Student: The target is a DUF6911 family protein from Pectobacteriaceae, possibly just one domain of it: MERIEGKKGTLTIDVINSNESEAECLQLRTEKGFYFMTLGGVKDGEYVVKTYRDLSQPDIEIMILGDNWPAQNITKNFDIVKLVFKEFFDTGNVETRLLN

The starting antibody Fv is: VH: QVQLVESGGGSVQPGRSLRLSCEASGFKFSDYNMHWVRQPPGKGLEWVSSIFSIMGFTAYADSVKGRFTISRDNARNSLYLQMNSLRLEDTAFYYCAKLLGYASRSKPGDYYWGQGTLVTVSS VL: QSVLTQPPSASGTPGQRVTISCSGSSSKIRLSDFYWYQQLPGTAPKLLIYRYDKRPSGVPDRFSGSRSGTSASLAISGLRSEDEADYYCAAPPKDFFKGAVFGTGTKVTVL

Tutor: Every structure and binding effect here is a model's prediction, not an experimental finding.

Student: Numbering each chain sequentially, with H: for heavy, L: for light and no prefix for the target, trial 1 makes L:S32T and L:F97V. What happens?

Tutor: L:S32 has no steady contact, while L:F97 rests against R29, F36, T38 and W69. The result is a predicted loss, with no reliable placement on the target. Valine may be too small for that partly aromatic patch, though either change could be responsible.

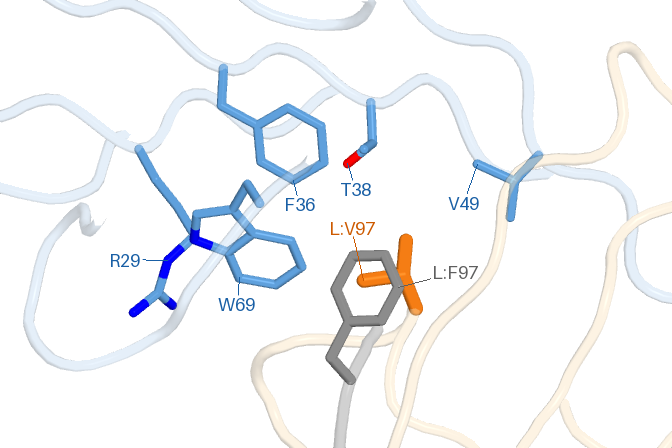
L:F97V among R29, F36, T38 and W69, with the old side chain gray, the new one orange and the target blue. These views use one predicted model apiece and draw its polar contacts as dashes; the text counts only contacts that most of the models share.

Student: What about H:Y102Q with L:R30K in trial 2?

Tutor: H:Y102 lies against Y47, and L:R30 forms a salt bridge with D14 and touches C25. The pair is predicted to be tolerated, scoring about level with the start, which remains the running best. The glutamine only grazes Y47 and the lysine holds no steady contact, but a new salt bridge from H:R105 to E24 may compensate.

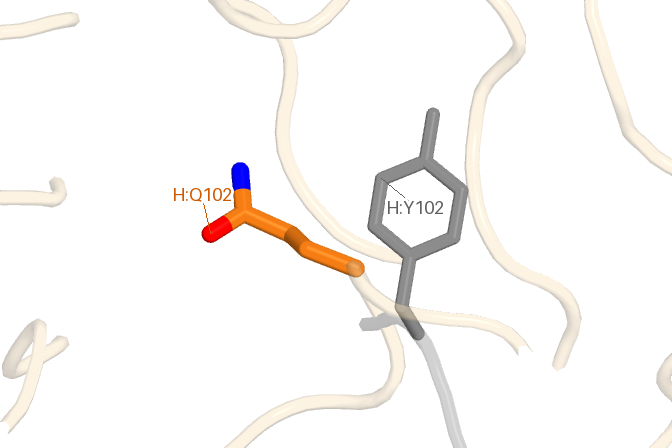
H:Y102Q, with the old binder overlaid on the new pose and no target residue near enough to draw.

Student: Trial 3 combines H:D31Q, H:L99T, H:S104I and L:S32D.

Tutor: H:D31 brushes E46, H:L99 brushes G45 and E46, H:S104 brushes G45, and L:S32 has no lasting partner. Together the changes are predicted to be harmful. No dependable pose emerges, and such faint original contacts do not explain why.

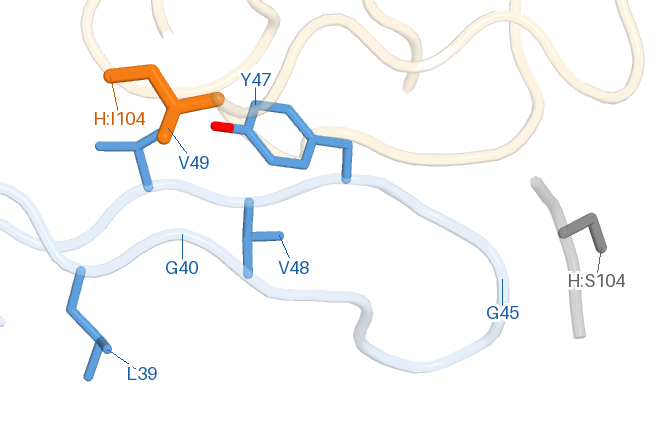
H:S104I overlaid on the earlier pose, near G45, Y47, V48 and V49.

Student: How does trial 4 fare, with H:S104N, L:S32R, L:R51K and L:F97E?

Tutor: The serines contribute little contact, L:R51 leans on E20, and L:F97 covers R29, F36, T38 and W69. This variant scores below the running best, and its placement is uncertain. A charged glutamate seems a poor substitute for a ring beside F36 and W69, but the other changes blur the cause.

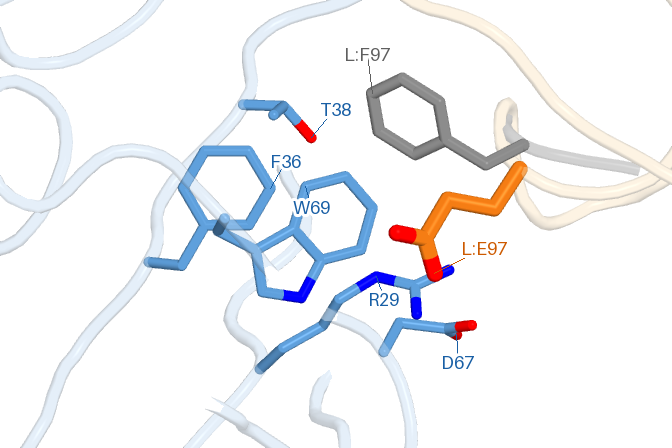
L:F97E overlaid on the earlier pose, near R29, F36, D67 and W69.

Student: And H:R105L with L:F96Y in trial 5?

Tutor: H:R105 skims E20, V42 and G45, while L:F96 nestles among C25, Q27, T38, L39, G40 and Y47. The predicted effect is negative, with no trustworthy pose. The added hydroxyl may crowd a snug site, or removing a positive charge may cost attraction to this acidic surface.

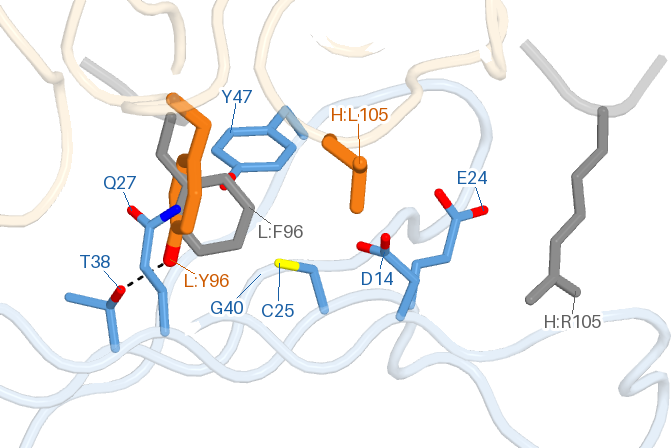
L:F96Y and H:R105L, with target residues including E24, C25, Q27 and Y47.

Student: Trial 6 makes H:A103W and L:D33L.

Tutor: H:A103 just reaches V42, and L:D33 has no stable contact. These changes are predicted to be damaging, and the complex cannot be modelled with confidence. Tryptophan might be too bulky here, although that is only a guess.

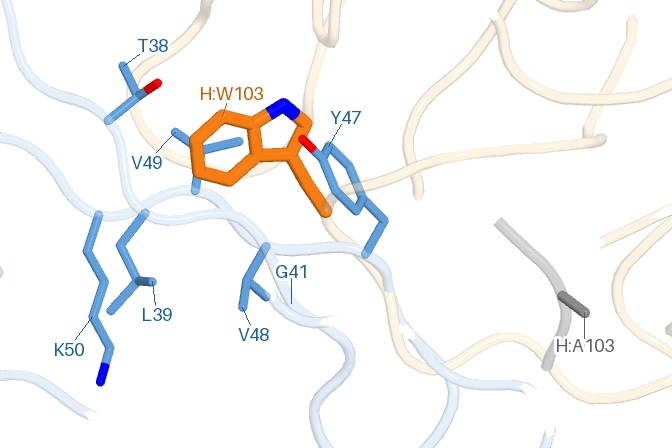
H:A103W overlaid on the earlier pose, near T38, L39, Y47 and V49.

Student: What comes of H:D31S, H:Y32K, H:I54S and H:T58K in trial 7?

Tutor: H:D31 grazes E46, H:Y32 presses against it, H:I54 brushes V49 and R53, and H:T58 has no regular partner. The set brings a large predicted gain and becomes the running best. The new residues make only light contact: H:S31 and H:K32 with E46, H:S54 with V49, and H:K58 with W69. However, H:N33 now packs against E46, and H:K98 forms a salt bridge with it. Removing an acid and adding lysines probably suits this negatively charged region, though no single change can take the credit.

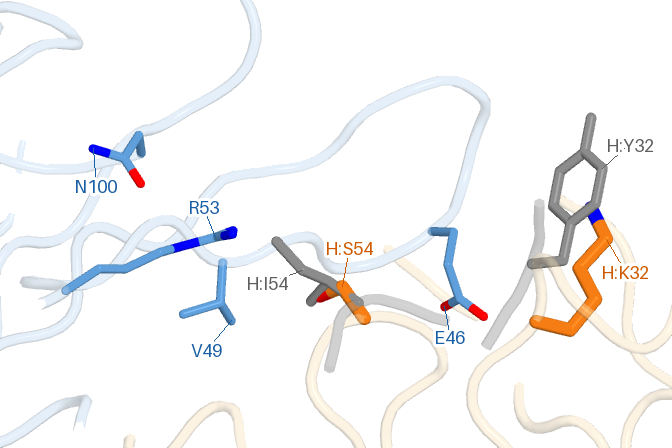
H:I54S and H:Y32K, with E46, V49 and R53.

Student: From that design, trial 8 makes H:F52Y, H:F57Y, H:K98Q and L:F97M.

Tutor: H:F52 lies on Y47 and V49, and H:F57 spans F36, T51, W69, P70 and N73. H:K98 pairs with E46, and L:F97 occupies its patch around F36. The outcome is a predicted loss. H:Y52 keeps the same partners, while H:Y57 hydrogen-bonds to T51 and N73 but leaves W69. H:Q98 lets go of E46, which H:K32 takes over, and L:M97 packs only against V49 and W69. The new hydrogen bonds may not repay the lost aromatic packing.

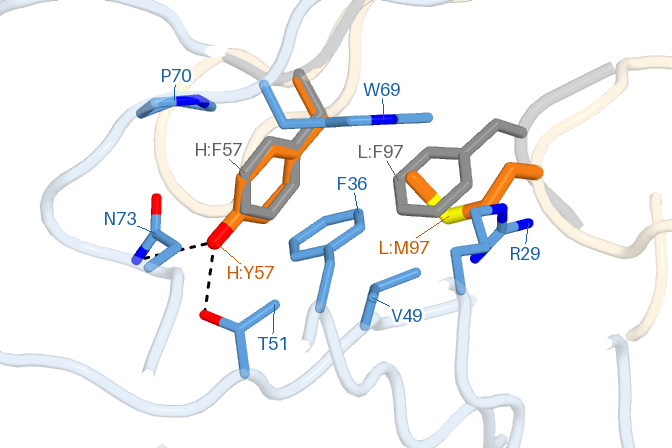
H:F57Y and L:F97M, with R29, F36, T51, W69 and N73.

Student: What about H:R105N and L:D95N in trial 9?

Tutor: H:R105 now just brushes S18, and L:D95 has a salt bridge to R29. The pair scores below the running best. H:N105 skims E20 and V42, and L:N95 keeps a hydrogen bond to R29 without the charge pairing. That weaker link is a plausible cause, as is losing the arginine's charge.

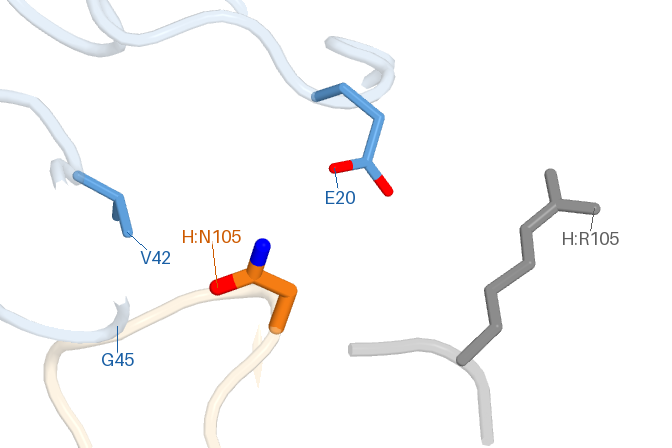
H:R105N near E20, V42 and G45, with the old binder overlaid on the new pose.

Student: Trial 10 brings H:F52W and H:S106R.

Tutor: H:F52 sits against Y47 and V49, while H:S106 has no steady partner. The combination is predicted to be helpful, and it is the new running best. H:W52 extends its packing to V48. H:R106 forms salt bridges with E20 and E24, and also packs against E20 and hydrogen-bonds to its backbone. A broader ring on a hydrophobic strand and a long cation among acids could both contribute.

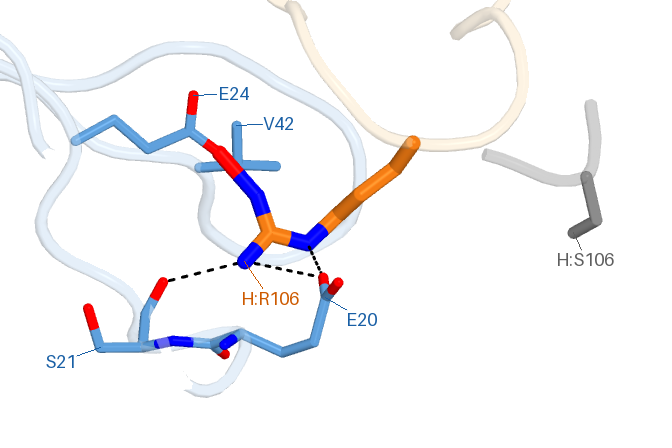
H:S106R near E20, S21 and E24, with the old binder overlaid on the new pose.

Student: With those kept, what do H:A103P and H:P108L do in trial 11?

Tutor: H:A103 lightly touches Y47, and H:P108 makes no lasting contact. The predicted effect is positive, so both are carried forward. H:L108 packs against V42 and Y47, and H:Y102, H:P103 and H:S104 all gain backbone hydrogen bonds with Y47. H:Y102 also bonds to D14, while L:F96 stops packing on Q27. Moving the proline may reshape this heavy-chain loop, CDR-H3, to fit around Y47, with leucine adding hydrophobic cover.

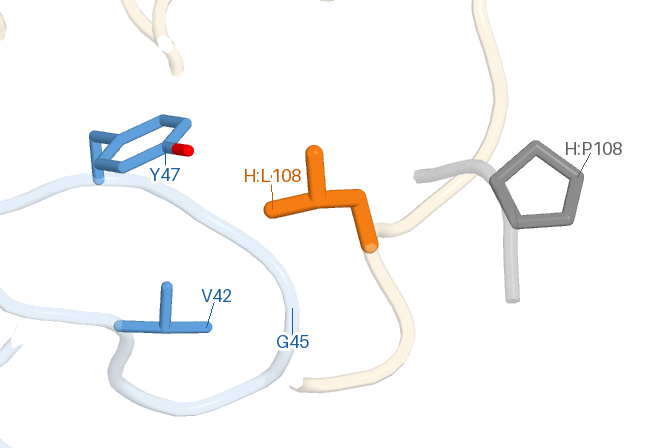
H:P108L near V42, G45 and Y47, with the old binder overlaid on the new pose.

Student: Trial 12 makes L:K94R and L:F96L.

Tutor: Both original residues have backbone hydrogen bonds with Q27, and L:F96 also contacts C25, G40, Y47 and V49. The changes are predicted to be harmful. The Q27 bonds survive, but leucine packs only against Q27 and Y47. The heavy chain also loses the H:S54 bond to V49, the H:M55 contact with R53 and the H:Y102 backbone bond to Y47. Perhaps the smaller side chain lets the whole interface shift.

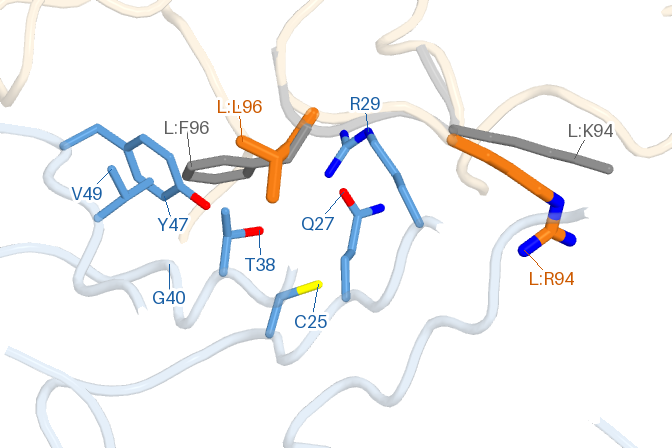
L:F96L and L:K94R, with C25, Q27, G40, Y47 and V49.

Student: And if L:F96L is paired with H:M55N, as in trial 13?

Tutor: H:M55 rests on R53, and L:F96 fills its site between C25 and V49. This is a large predicted loss. H:N55 hydrogen-bonds to the V49 backbone instead, and L:L96 touches C25, Q27 and Y47 but not G40 or V49. H:P103 gains packing on Y47, yet H:N33 stops packing on E46, H:F57 leaves V49 and H:Y102 releases D14. Shrinking both hydrophobic side chains may loosen the fit broadly.

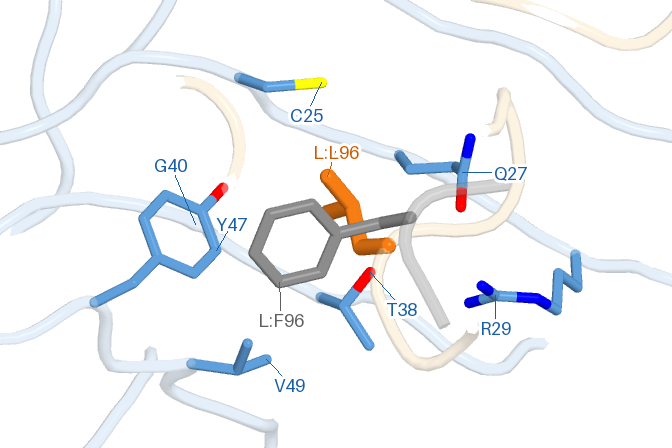
L:F96L among C25, Q27, G40, Y47 and V49.

Student: Trial 14 combines H:W52F with L:K94R.

Tutor: H:W52 covers Y47 and V48 in the running best, and L:K94 has its backbone bond with Q27. The variant scores far below that design. H:F52 packs only on Y47, H:Y102 and H:P103 lose their backbone bonds to Y47, and H:S104 loses a bond to E24. L:R94 keeps its Q27 bond and adds a salt bridge to D14, apparently too little to compensate. Tryptophan may help seat the neighboring loop, though its effect is not isolated.

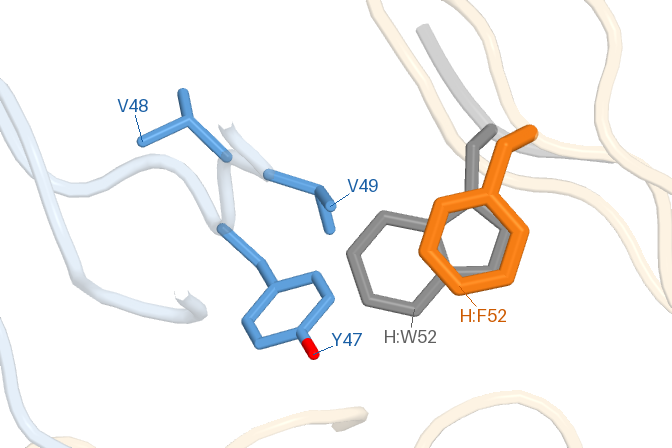
H:W52F beside Y47, V48 and V49.

Student: What about H:M55N with L:K94R in trial 15?

Tutor: The original contacts are again H:M55 with R53 and L:K94 with Q27. The predicted effect is negative. H:N55 only grazes V49 and R53, while L:R94 keeps the Q27 bond. L:F96 gains packing on Q27 and T38, but H:Y102 releases D14, and both it and H:P103 lose their backbone bonds to Y47. Methionine's reach toward R53 may matter, but neither change appears alone.

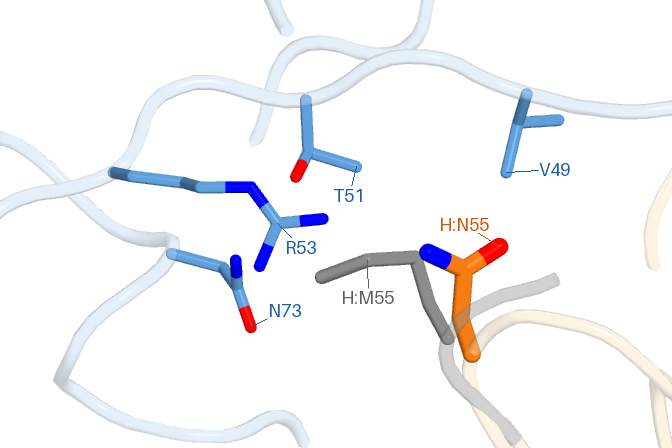
H:M55N near V49, T51, R53 and N73.

Student: Which design comes out best overall?

Tutor: The one from trial 11, carrying H:D31S, H:Y32K, H:F52W, H:I54S, H:T58K, H:A103P, H:S106R and H:P108L. It scores far above the start, with moderate confidence in its predicted interface: VH: QVQLVESGGGSVQPGRSLRLSCEASGFKFSSKNMHWVRQPPGKGLEWVSSIWSSMGFKAYADSVKGRFTISRDNARNSLYLQMNSLRLEDTAFYYCAKLLGYPSRRKLGDYYWGQGTLVTVSS VL: QSVLTQPPSASGTPGQRVTISCSGSSSKIRLSDFYWYQQLPGTAPKLLIYRYDKRPSGVPDRFSGSRSGTSASLAISGLRSEDEADYYCAAPPKDFFKGAVFGTGTKVTVL

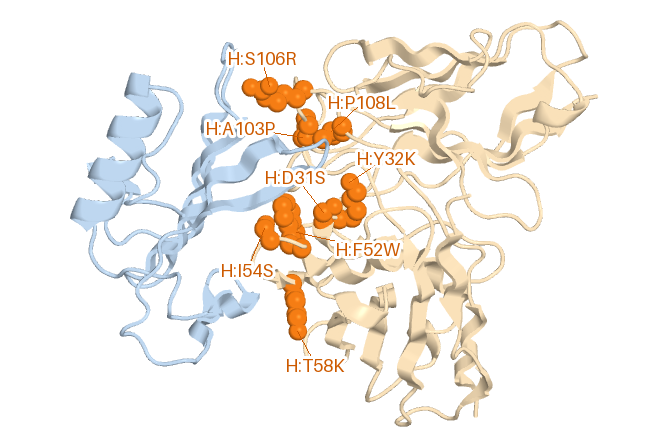
The final complex, with the target pale blue, the binder pale orange and the changed side chains as orange spheres.

Student: So what does this target want from a binder?

Tutor: The predictions favor hydrophobic cover around Y47, V48 and V49, with aromatic rings at H:W52 and L:F96, leucine at H:L108, and a loop through H:P103 that hydrogen-bonds to Y47. They also favor phenylalanine at H:F57 and L:F97 over F36 and W69, and methionine at H:M55 against R53.

Around that core, they favor matched charges: H:K98 and H:K32 near E46, H:R106 toward E20 and E24, and L:D95 against R29.

They argue against shrinking those hydrophobic side chains, making them more polar, or neutralizing H:K98 or L:D95. Even the mild L:K94R appears only in predicted losses. Since every change comes with others, these preferences are firmer for the combinations than for any single residue.